Target, a putative IS4-family transposase from Nitrososphaeraceae (possibly a single domain of it): MKRGYLKIHVAVDIRKKKVVSLEVTSEEVHDGKVMKKLVKGASENNGIKRVLADGAYDSKKNFRYLARKGIEAAIKVRKNSSGKAMGCYPRKLVVLQQLSDFDKWKSSVSYGQRWMAESVFSAIKRMFGEYVMARNYQNMVKEMFLKVSLYNMFAGMKL

Starting design, an 87-residue minibinder: QFLKDLSDEELKRRAQDFKDYMKEFKKLGDELSKEDLSKIPESSFGIFHYSGASSEEYIDHKYFAKVVLKYAYGKSDEEIEELLKKL

The predicted pose of the binder on its target:
Amino acid sequence: MKRGYLKIHVAVDIRKKKVVSLEVTSEEVHDGKVMKKLVKGASENNGIKRVLADGAYDSKKNFRYLARKGIEAAIKVRKNSSGKAMGCYPRKLVVLQQLSDFDKWKSSVSYGQRWMAESVFSAIKRMFGEYVMARNYQNMVKEMFLKVSLYNMFAGMKL
Amino acid sequence: QFLKDLSDEELKRRAQDFKDYMKEFKKLGDELSKEDLSKIPESSFGIFHYSGASSEEYIDHKYFAKVVLKYAYGKSDEEIEELLKKL
Repeated sequence: MKRGYLKIHVAVDIRKKKVVSLEVTSEEVHDGKVMKKLVKGASENNGIKRVLADGAYDSKKNFRYLARKGIEAAIKVRKNSSGKAMGCYPRKLVVLQQLSDFDKWKSSVSYGQRWMAESVFSAIKRMFGEYVMARNYQNMVKEMFLKVSLYNMFAGMKL
Repeated sequence: QFLKDLSDEELKRRAQDFKDYMKEFKKLGDELSKEDLSKIPESSFGIFHYSGASSEEYIDHKYFAKVVLKYAYGKSDEEIEELLKKL
């Protein structure tokens, strides 16, 4: 039986292991369009120094936004990116670094730590279930916000 | 899953399993912090996305949270209501 699908985007504070921003979209929304909303949600409490993201977020618009905010964009660029690309100098620098030596770039920004965001989301699924029960989009969004809020509550509690 | 049909003994066991999982999850994070996190600035955020699917299994998340708070964290009914009001 096929059910409705959500795209669930989380921003996780890597050191605190807490979800600091959550955006839920339908399947039709391009992943790259969510970056600004995620960053705004995360910055409400603290300044942001670095964002680690996969290639779904690789766009000139996102690189310009992060550069404008003084945030280091540790974003994996798309496989066919060109070092001669024009129109976004912050992105061009990252492309050149990754094309030159990806492993060196990965180490320089601690890109491997992005898995911590996956680990937090896996913990949410383990604790509160993998799927969303609600039958309409608005209620699916509310259920995901509740799961995340409960996770953050327990993550902050003493053992 | 029909949590309200479970015995108190089963609810207590599930509440303790939840707390034990959180303890191990935090312990893993602390060990990684010794080696990996010293190299990353504070206020560094990882972004993750997932294409989720709906499930036929229902979980009353607030009820389960109350069970965990009561049986594993020793919270009173009044403390539980205060914590859940903030959500």

The site has three parts. The binder's strand, residues 44 to 53, pairs with the target's backbone from Leu6 to Ile14 and around Leu52. Its first helix lies across target Trp115 to Met127 and reaches the C-terminal tail. Its second helix covers a largely nonpolar patch formed by target Phe128, Leu150, Met153, Phe154 and Met157. All structures and binding effects described here come from computation, and none has been measured in a laboratory.

## Variant 1: Y73R

Y73R is predicted to weaken binding greatly. Binder Tyr73, in the second helix, rests against target Phe154 and Met157. Arginine keeps Met157, reaches Leu159 and hydrogen-bonds to the Lys158 backbone, but it leaves Phe154. Binder His61 also loses its hydrogen bond to target Glu143. A flexible, charged side chain is probably a poor substitute for a ring on this nonpolar patch. The starting design remains the current lead.

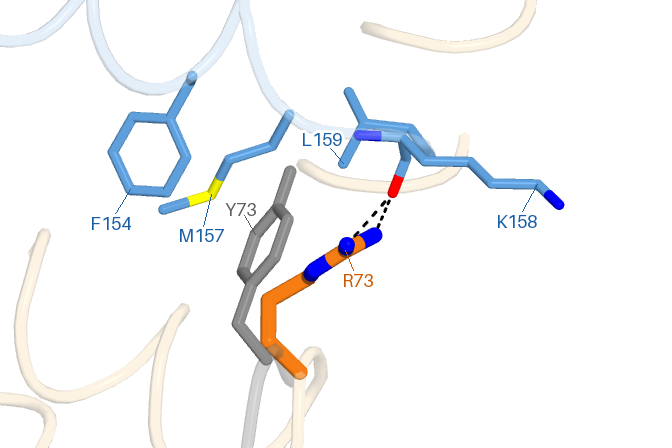
Y73R beside target Phe154, Met157, Lys158 and Leu159, with the old side chain in gray, the new one in orange and target residues in blue. Dashes in these pictures mark polar contacts in a single prediction; only those that persist from model to model count as bonds in the text.

## Variant 2: K19W + Y21V

K19W + Y21V is about level with the current lead by the score and is not kept. Both mutations are in the first helix. Tryptophan meets target Leu159 just as lysine does, while valine retains Arg126 and Met127 but loses Ala123. The main partners survive, which may explain the tolerance, although opposing effects could be cancelling.

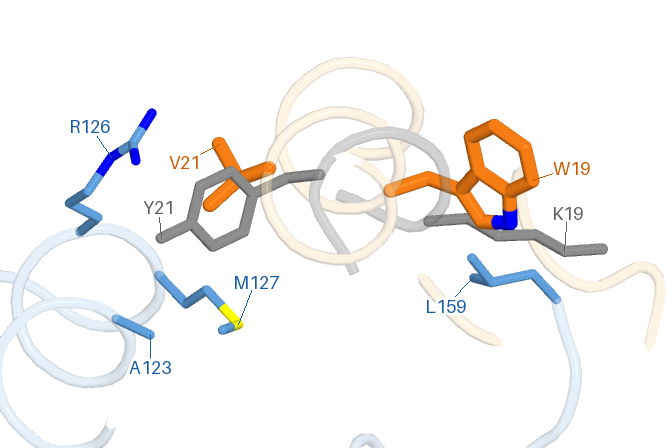
Y21V and K19W with target Ala123, Arg126, Met127 and Leu159.

## Variant 3: P41S + G46I + Y50F

With P41S + G46I + Y50F, the modelled interface deteriorates and the current lead stands. In the loop before the strand, serine gives up most of proline's contact with target Lys49 and Arg50. In the strand, Ile46 adds contacts with target Ile14, Leu52, Arg114 and Met116, and Phe50 trades a hydrogen bond to Glu130 for more nonpolar neighbors. Meanwhile, binder Phe18, Tyr21 and Phe25 each lose a partner. Extra bulk on the strand may displace the first helix, but no single mutation can be blamed.

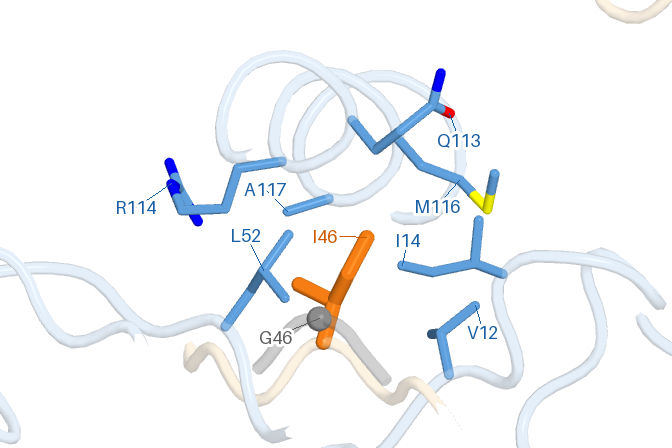
G46I among target Val12, Ile14, Leu52, Arg114 and Met116.

## Variant 4: H61A

H61A is superior by the score and becomes the current lead. Binder His61, early in the second helix, contacts target Phe128 and Lys147 and hydrogen-bonds to Glu143. Alanine keeps the first two and gives up Glu143, while binder Ile59 and Phe64 both come into contact with Phe128. The small side chain seems to let its neighbors settle around that ring, which may be worth more than the hydrogen bond.

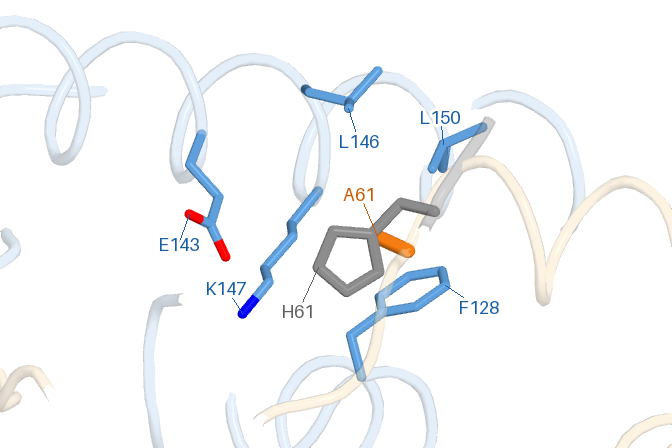
H61A near target Phe128, Glu143 and Lys147.

## Variant 5: M22L + A53K + L87V

M22L + A53K + L87V leaves predicted binding essentially unchanged, so it is not carried forward. In the first helix, Leu22 stays on target Met127 and exchanges Ala155 for Phe154. At the strand's end, Lys53 preserves the contact with target Tyr131 and the backbone bond to Val132. The binder's terminal Val87 still meets target Ser149 and Leu150. So little turnover in contacts fits the neutral result.

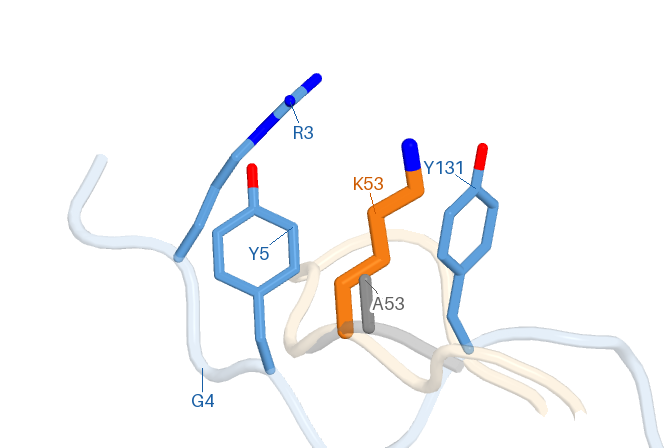
A53K beside target Arg3, Gly4, Tyr5 and Tyr131.

## Variant 6: I40F + A53K

I40F + A53K is predicted to weaken binding and is set aside. In the loop before the strand, Phe40 has the same target partners as isoleucine: Ile14, Ser110, Gln113 and the backbone-mediated bond to Arg15. This time Lys53 lies against target Tyr5, losing both Tyr131 and its backbone bond to Val132. A loosened strand end may be the cost, but lysine keeps those contacts in variant 5, so it need not be the sole cause.

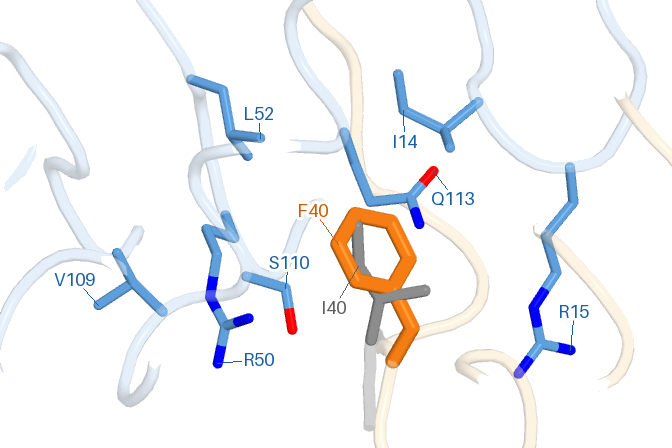
I40F with target Ile14, Arg15, Ser110 and Gln113.

## Variant 7: V68K + Y73F

The modelled interface deteriorates with V68K + Y73F, and neither mutation is kept. Both sit in the second helix and still touch target Phe154. Phe73 also retains Met157 and adds Leu159. These contacts do not explain the decline, though placing lysine's charge beside a hydrophobic surface is a plausible penalty.

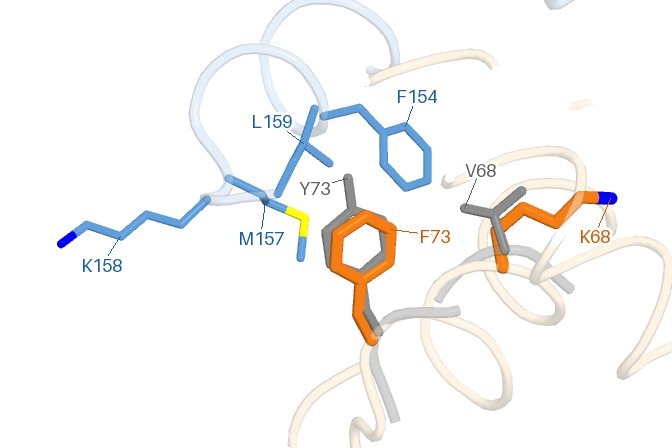
Y73F and V68K around target Phe154, Met157 and Leu159.

## Variant 8: I40Y + F64L

By the score, I40Y + F64L is neither superior nor inferior, and the current lead holds. Tyr40 keeps target Ser110 and Gln113 but loses Ile14 and the hydrogen bond to Arg15. In the second helix, Leu64 takes over phenylalanine's contact with target Phe128. The loop apparently has some slack, and position 64 may not need an aromatic ring.

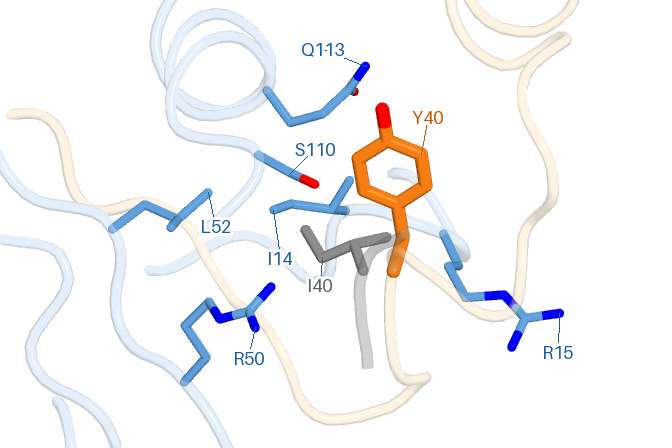
I40Y with target Ile14, Arg15, Ser110 and Gln113.

## Variant 9: G46S + F48D + Y50F

G46S + F48D + Y50F is predicted to strengthen binding, and all three strand mutations enter the current lead. Each preserves its backbone pairing. Where glycine has no side chain, Ser46 touches target Ile14 and hydrogen-bonds to the backbone of Arg114 and Ala117. Asp48 forms a salt bridge with target Arg114, despite lying near the like charges of Asp54 and Glu118.

Phe50 keeps target Phe121, adds Val10 and picks up Ala117 and Glu118, which binder Phe48 previously covered. The mutations therefore appear to cooperate, with one ring taking over the space while two small polar residues anchor the strand. Their separate contributions are unknown, and Y50F also occurs in the inferior variant 3.

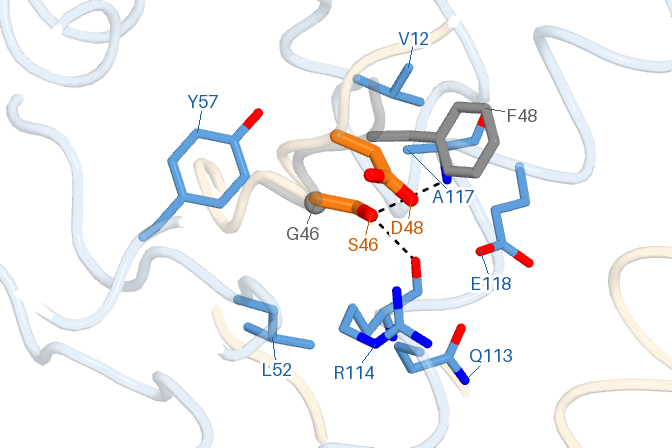
G46S and F48D with target Val12, Arg114, Ala117 and Glu118.

## Variant 10: S46G + A61F

S46G + A61F is inferior by the score and is dropped. Returning to glycine removes the strand's hydrogen bonds to target Arg114 and Ala117. Phe61 adds contacts with target Glu143, Leu146 and Leu150, while binder Tyr21 loses target Met127. The result is consistent with a useful serine at 46 and a preference for a small residue at 61, but it cannot separate the two.

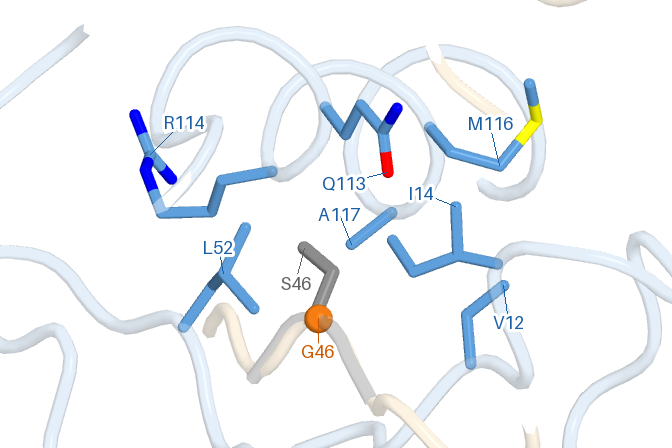
S46G near target Val12, Ile14, Arg114 and Ala117.

## Variant 11: F25L + L69F

With F25L + L69F, the modelled interface deteriorates sharply, leaving the current lead in place. Binder Phe25, in the first helix, spans target Ser119, Val120, Ala123 and Tyr151, whereas leucine reaches only Ser119. Nearby, binder Phe18 and Tyr21 lose target Phe128 and Met127, respectively. In the second helix, Phe69 keeps leucine's partners, target Met153, Phe154 and Met157. The underfilled space at 25 is the more visible defect, though crowding at 69 could contribute.

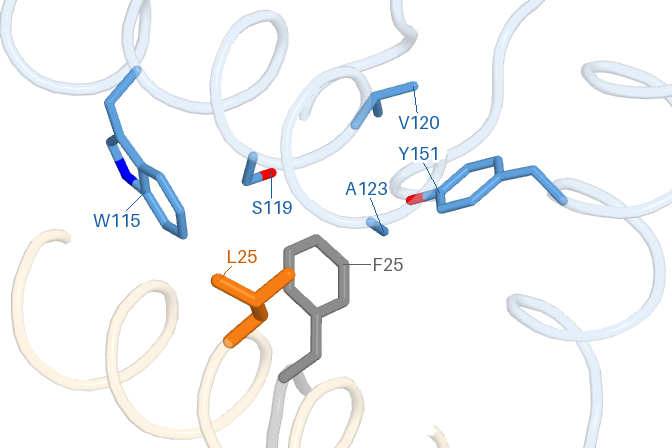
F25L with target Ser119, Val120, Ala123 and Tyr151.

## Variant 12: K26L + Y58A

The modelled interface improves with K26L + Y58A, which becomes the current lead. In the first helix, Lys26 hydrogen-bonds to target Lys17 and to the backbone of Ala155 and Met157. Leucine replaces these bonds with close contact against Lys17 and Ala155, and binder Met22 gains target Tyr151 and Phe154.

In the loop after the strand, Tyr58 meets only target Met133, while alanine also reaches Tyr131 and Val132. Binder Asp60 joins it on Met133. Both regions seem to sit more snugly, but the gain belongs to the pair.

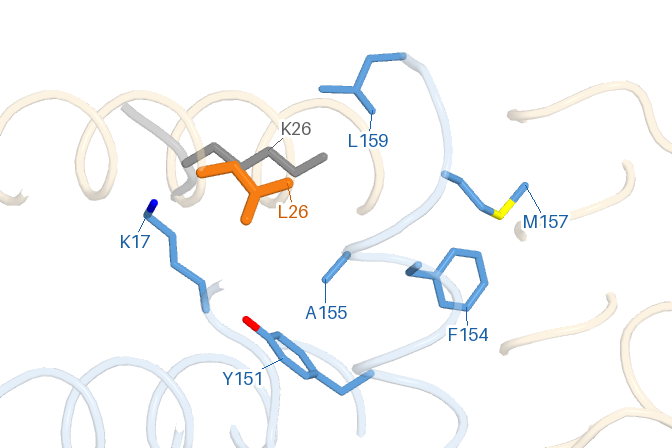
K26L beside target Lys17, Tyr151, Phe154, Ala155 and Met157.

## Variant 13: L69M

L69M makes no appreciable difference to predicted binding and is not adopted. Methionine lies on target Met153, Phe154 and Met157 as leucine does. Either aliphatic side chain appears adequate for this part of the second helix.

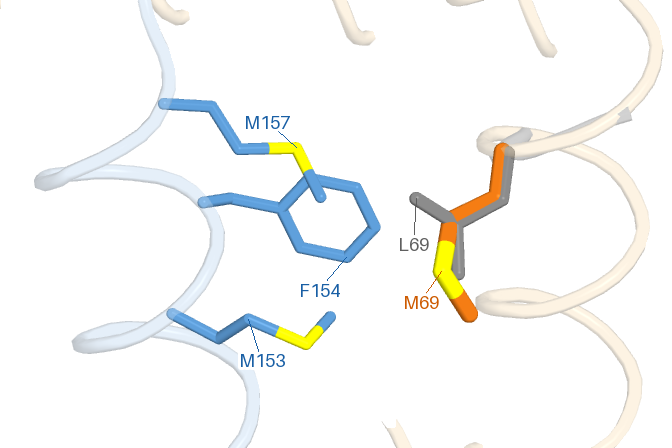
L69M against target Met153, Phe154 and Met157.

## Variant 14: F25L

On its own, F25L is predicted to weaken binding, so Phe25 stays. Leucine holds target Ser119 and Tyr151 but misses Val120 and Ala123. Binder Phe18 loses target Phe128, and binder Tyr21 and Met22 both lose Met127. A new salt bridge from binder Asp17 to target Arg126 does not make up the difference. With the mutation isolated, the likely reading is that the ring both fills its own site and seats the first helix.

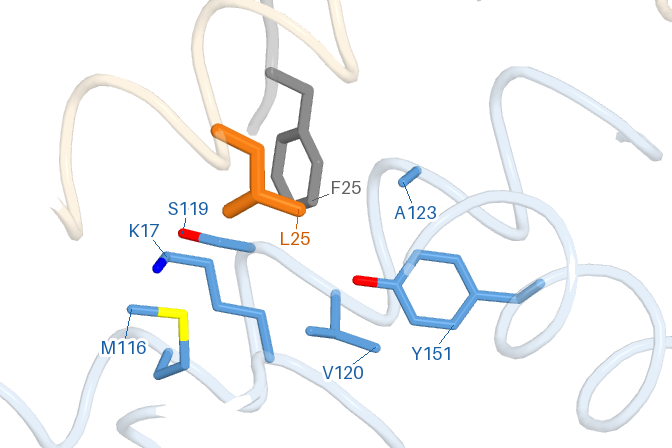
F25L with target Ser119, Val120, Ala123 and Tyr151.

## Variant 15: S44N + S55V + A58W

S44N + S55V + A58W is far inferior by the score and is discarded. Asn44 preserves the strand's pairing with target Ile14 and adds Arg50. The losses are concentrated in the following loop, where Val55 lets go of target Tyr131 and the backbone bond to Val132, and Trp58 retains only Met133. Bulkier residues probably push this loop away from the target, although their individual shares are unresolved.

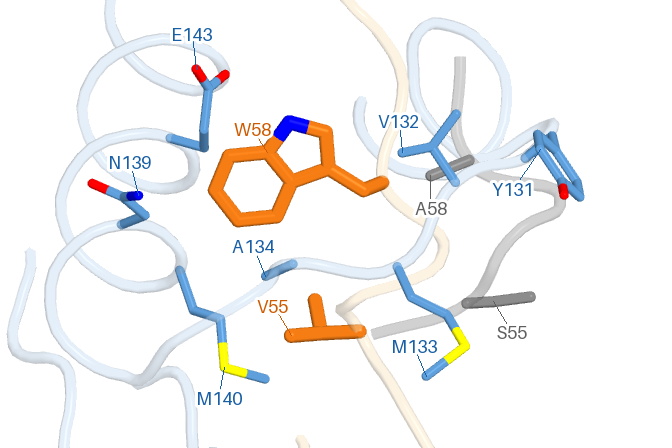
A58W and S55V near target Tyr131, Val132 and Met133.

## Variant 16: S51A

The modelled interface is about as good with S51A as without it, and the current lead is unchanged. Serine and alanine at this strand position both only graze the target around Leu6 and Ile8. The hydroxyl seems to contribute little.

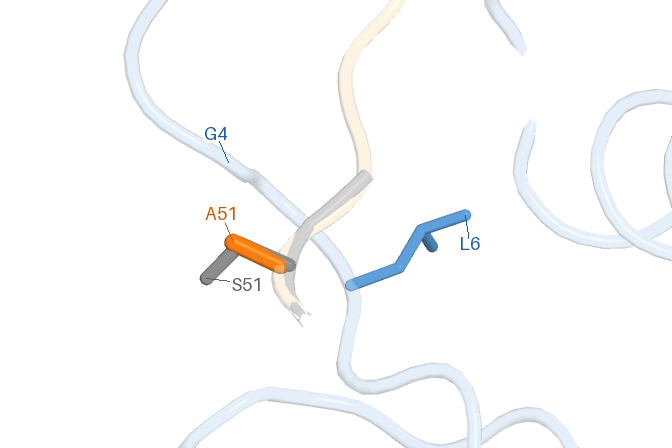
S51A near target Gly4 and Leu6.

## Variant 17: Y21Q + F50L + S55R

Predicted binding weakens with Y21Q + F50L + S55R, and the variant is not retained. Gln21 gives up target Ala123 and Arg126 and only brushes Met127. Leu50 keeps its backbone pairing and target Phe121 but loses Val10, Ala117 and Glu118. Arg55 preserves serine's contacts while bringing a positive charge close to target Arg3. Either lost ring, or the repulsion, could account for the decline.

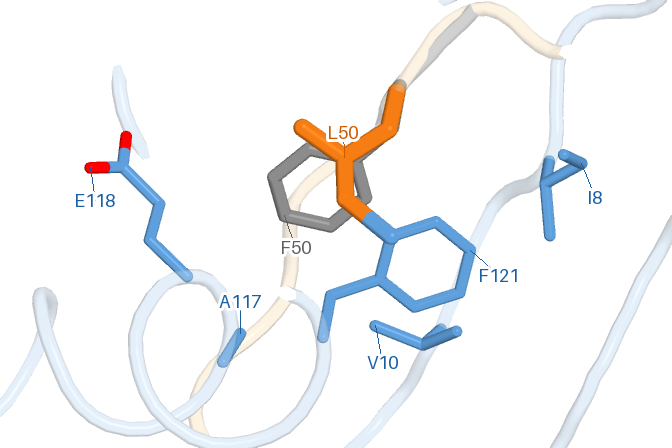
F50L among target Ile8, Val10, Ala117, Glu118 and Phe121.

## Variant 18: F18D + A58M + F64L

F18D + A58M + F64L is inferior by the score, and the current lead stands. Binder Phe18, in the first helix, nestles against target Met127, Phe128 and Phe154; aspartate abandons all three for a salt bridge with Arg126. Met58 keeps only Val132 of alanine's three target partners, while Leu64 makes firmer contact with target Phe128. Since F64L is part of the neutral variant 8, the other two mutations are the likelier causes.

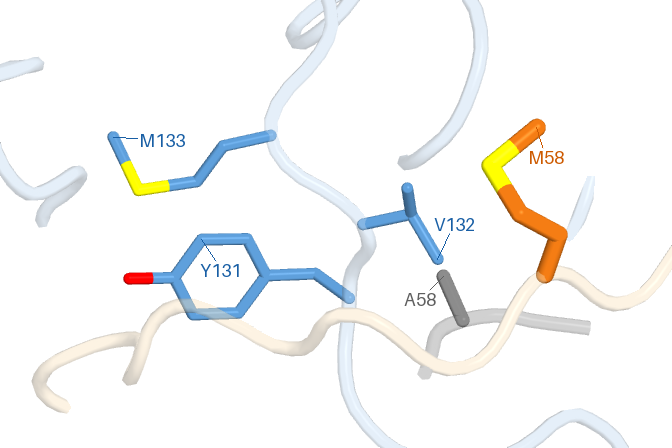
A58M beside target Tyr131, Val132 and Met133.

## The resulting design

The best design overall is variant 12, which carries K26L + G46S + F48D + Y50F + Y58A + H61A. It is far superior to the start by the score, and its interface is predicted with confidence.

Final sequence: QFLKDLSDEELKRRAQDFKDYMKEFLKLGDELSKEDLSKIPESSFSIDHFSGASSEEAIDAKYFAKVVLKYAYGKSDEEIEELLKKL

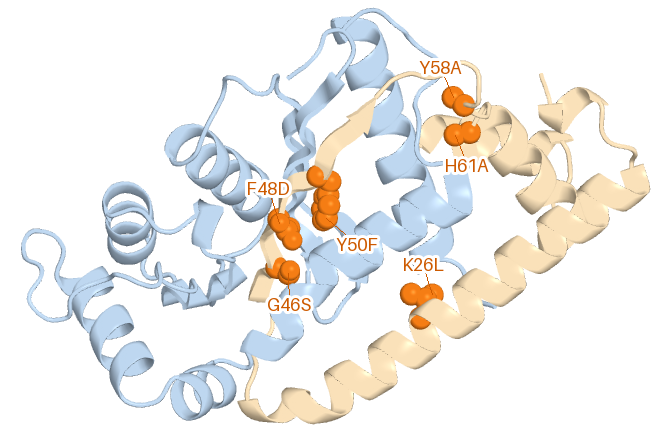
The whole final complex, with the target in pale blue, the binder in pale orange and side chains that differ from the start as orange spheres.

## What the target wants

The predictions favor a strand with intact backbone pairing, held between two hydrophobic helix contacts. On the strand, the favored combination is binder Ser46 bonding to the backbone of target Arg114 and Ala117, Asp48 pairing with target Arg114, and Phe50 against target Val10 and Phe121. These three are supported as a set.

On the helices, single mutations support keeping binder Phe25 over target Val120 and Ala123, and Tyr73 against target Phe154 and Met157. Position 69 accepts leucine or methionine. Evidence from combined mutations also favors nonpolar side chains at binder positions 18, 26 and 68.

Small residues are favored where the binder passes close to the target: alanine at 61 beside target Phe128 and, less certainly, Ser55 and Ala58 along target Tyr131 to Met133. The predictions argue against adding bulk there, shrinking Phe25 or placing charge on the Phe154 patch. An extra hydrogen bond or salt bridge is not expected to repay the loss of a well-seated ring on that patch.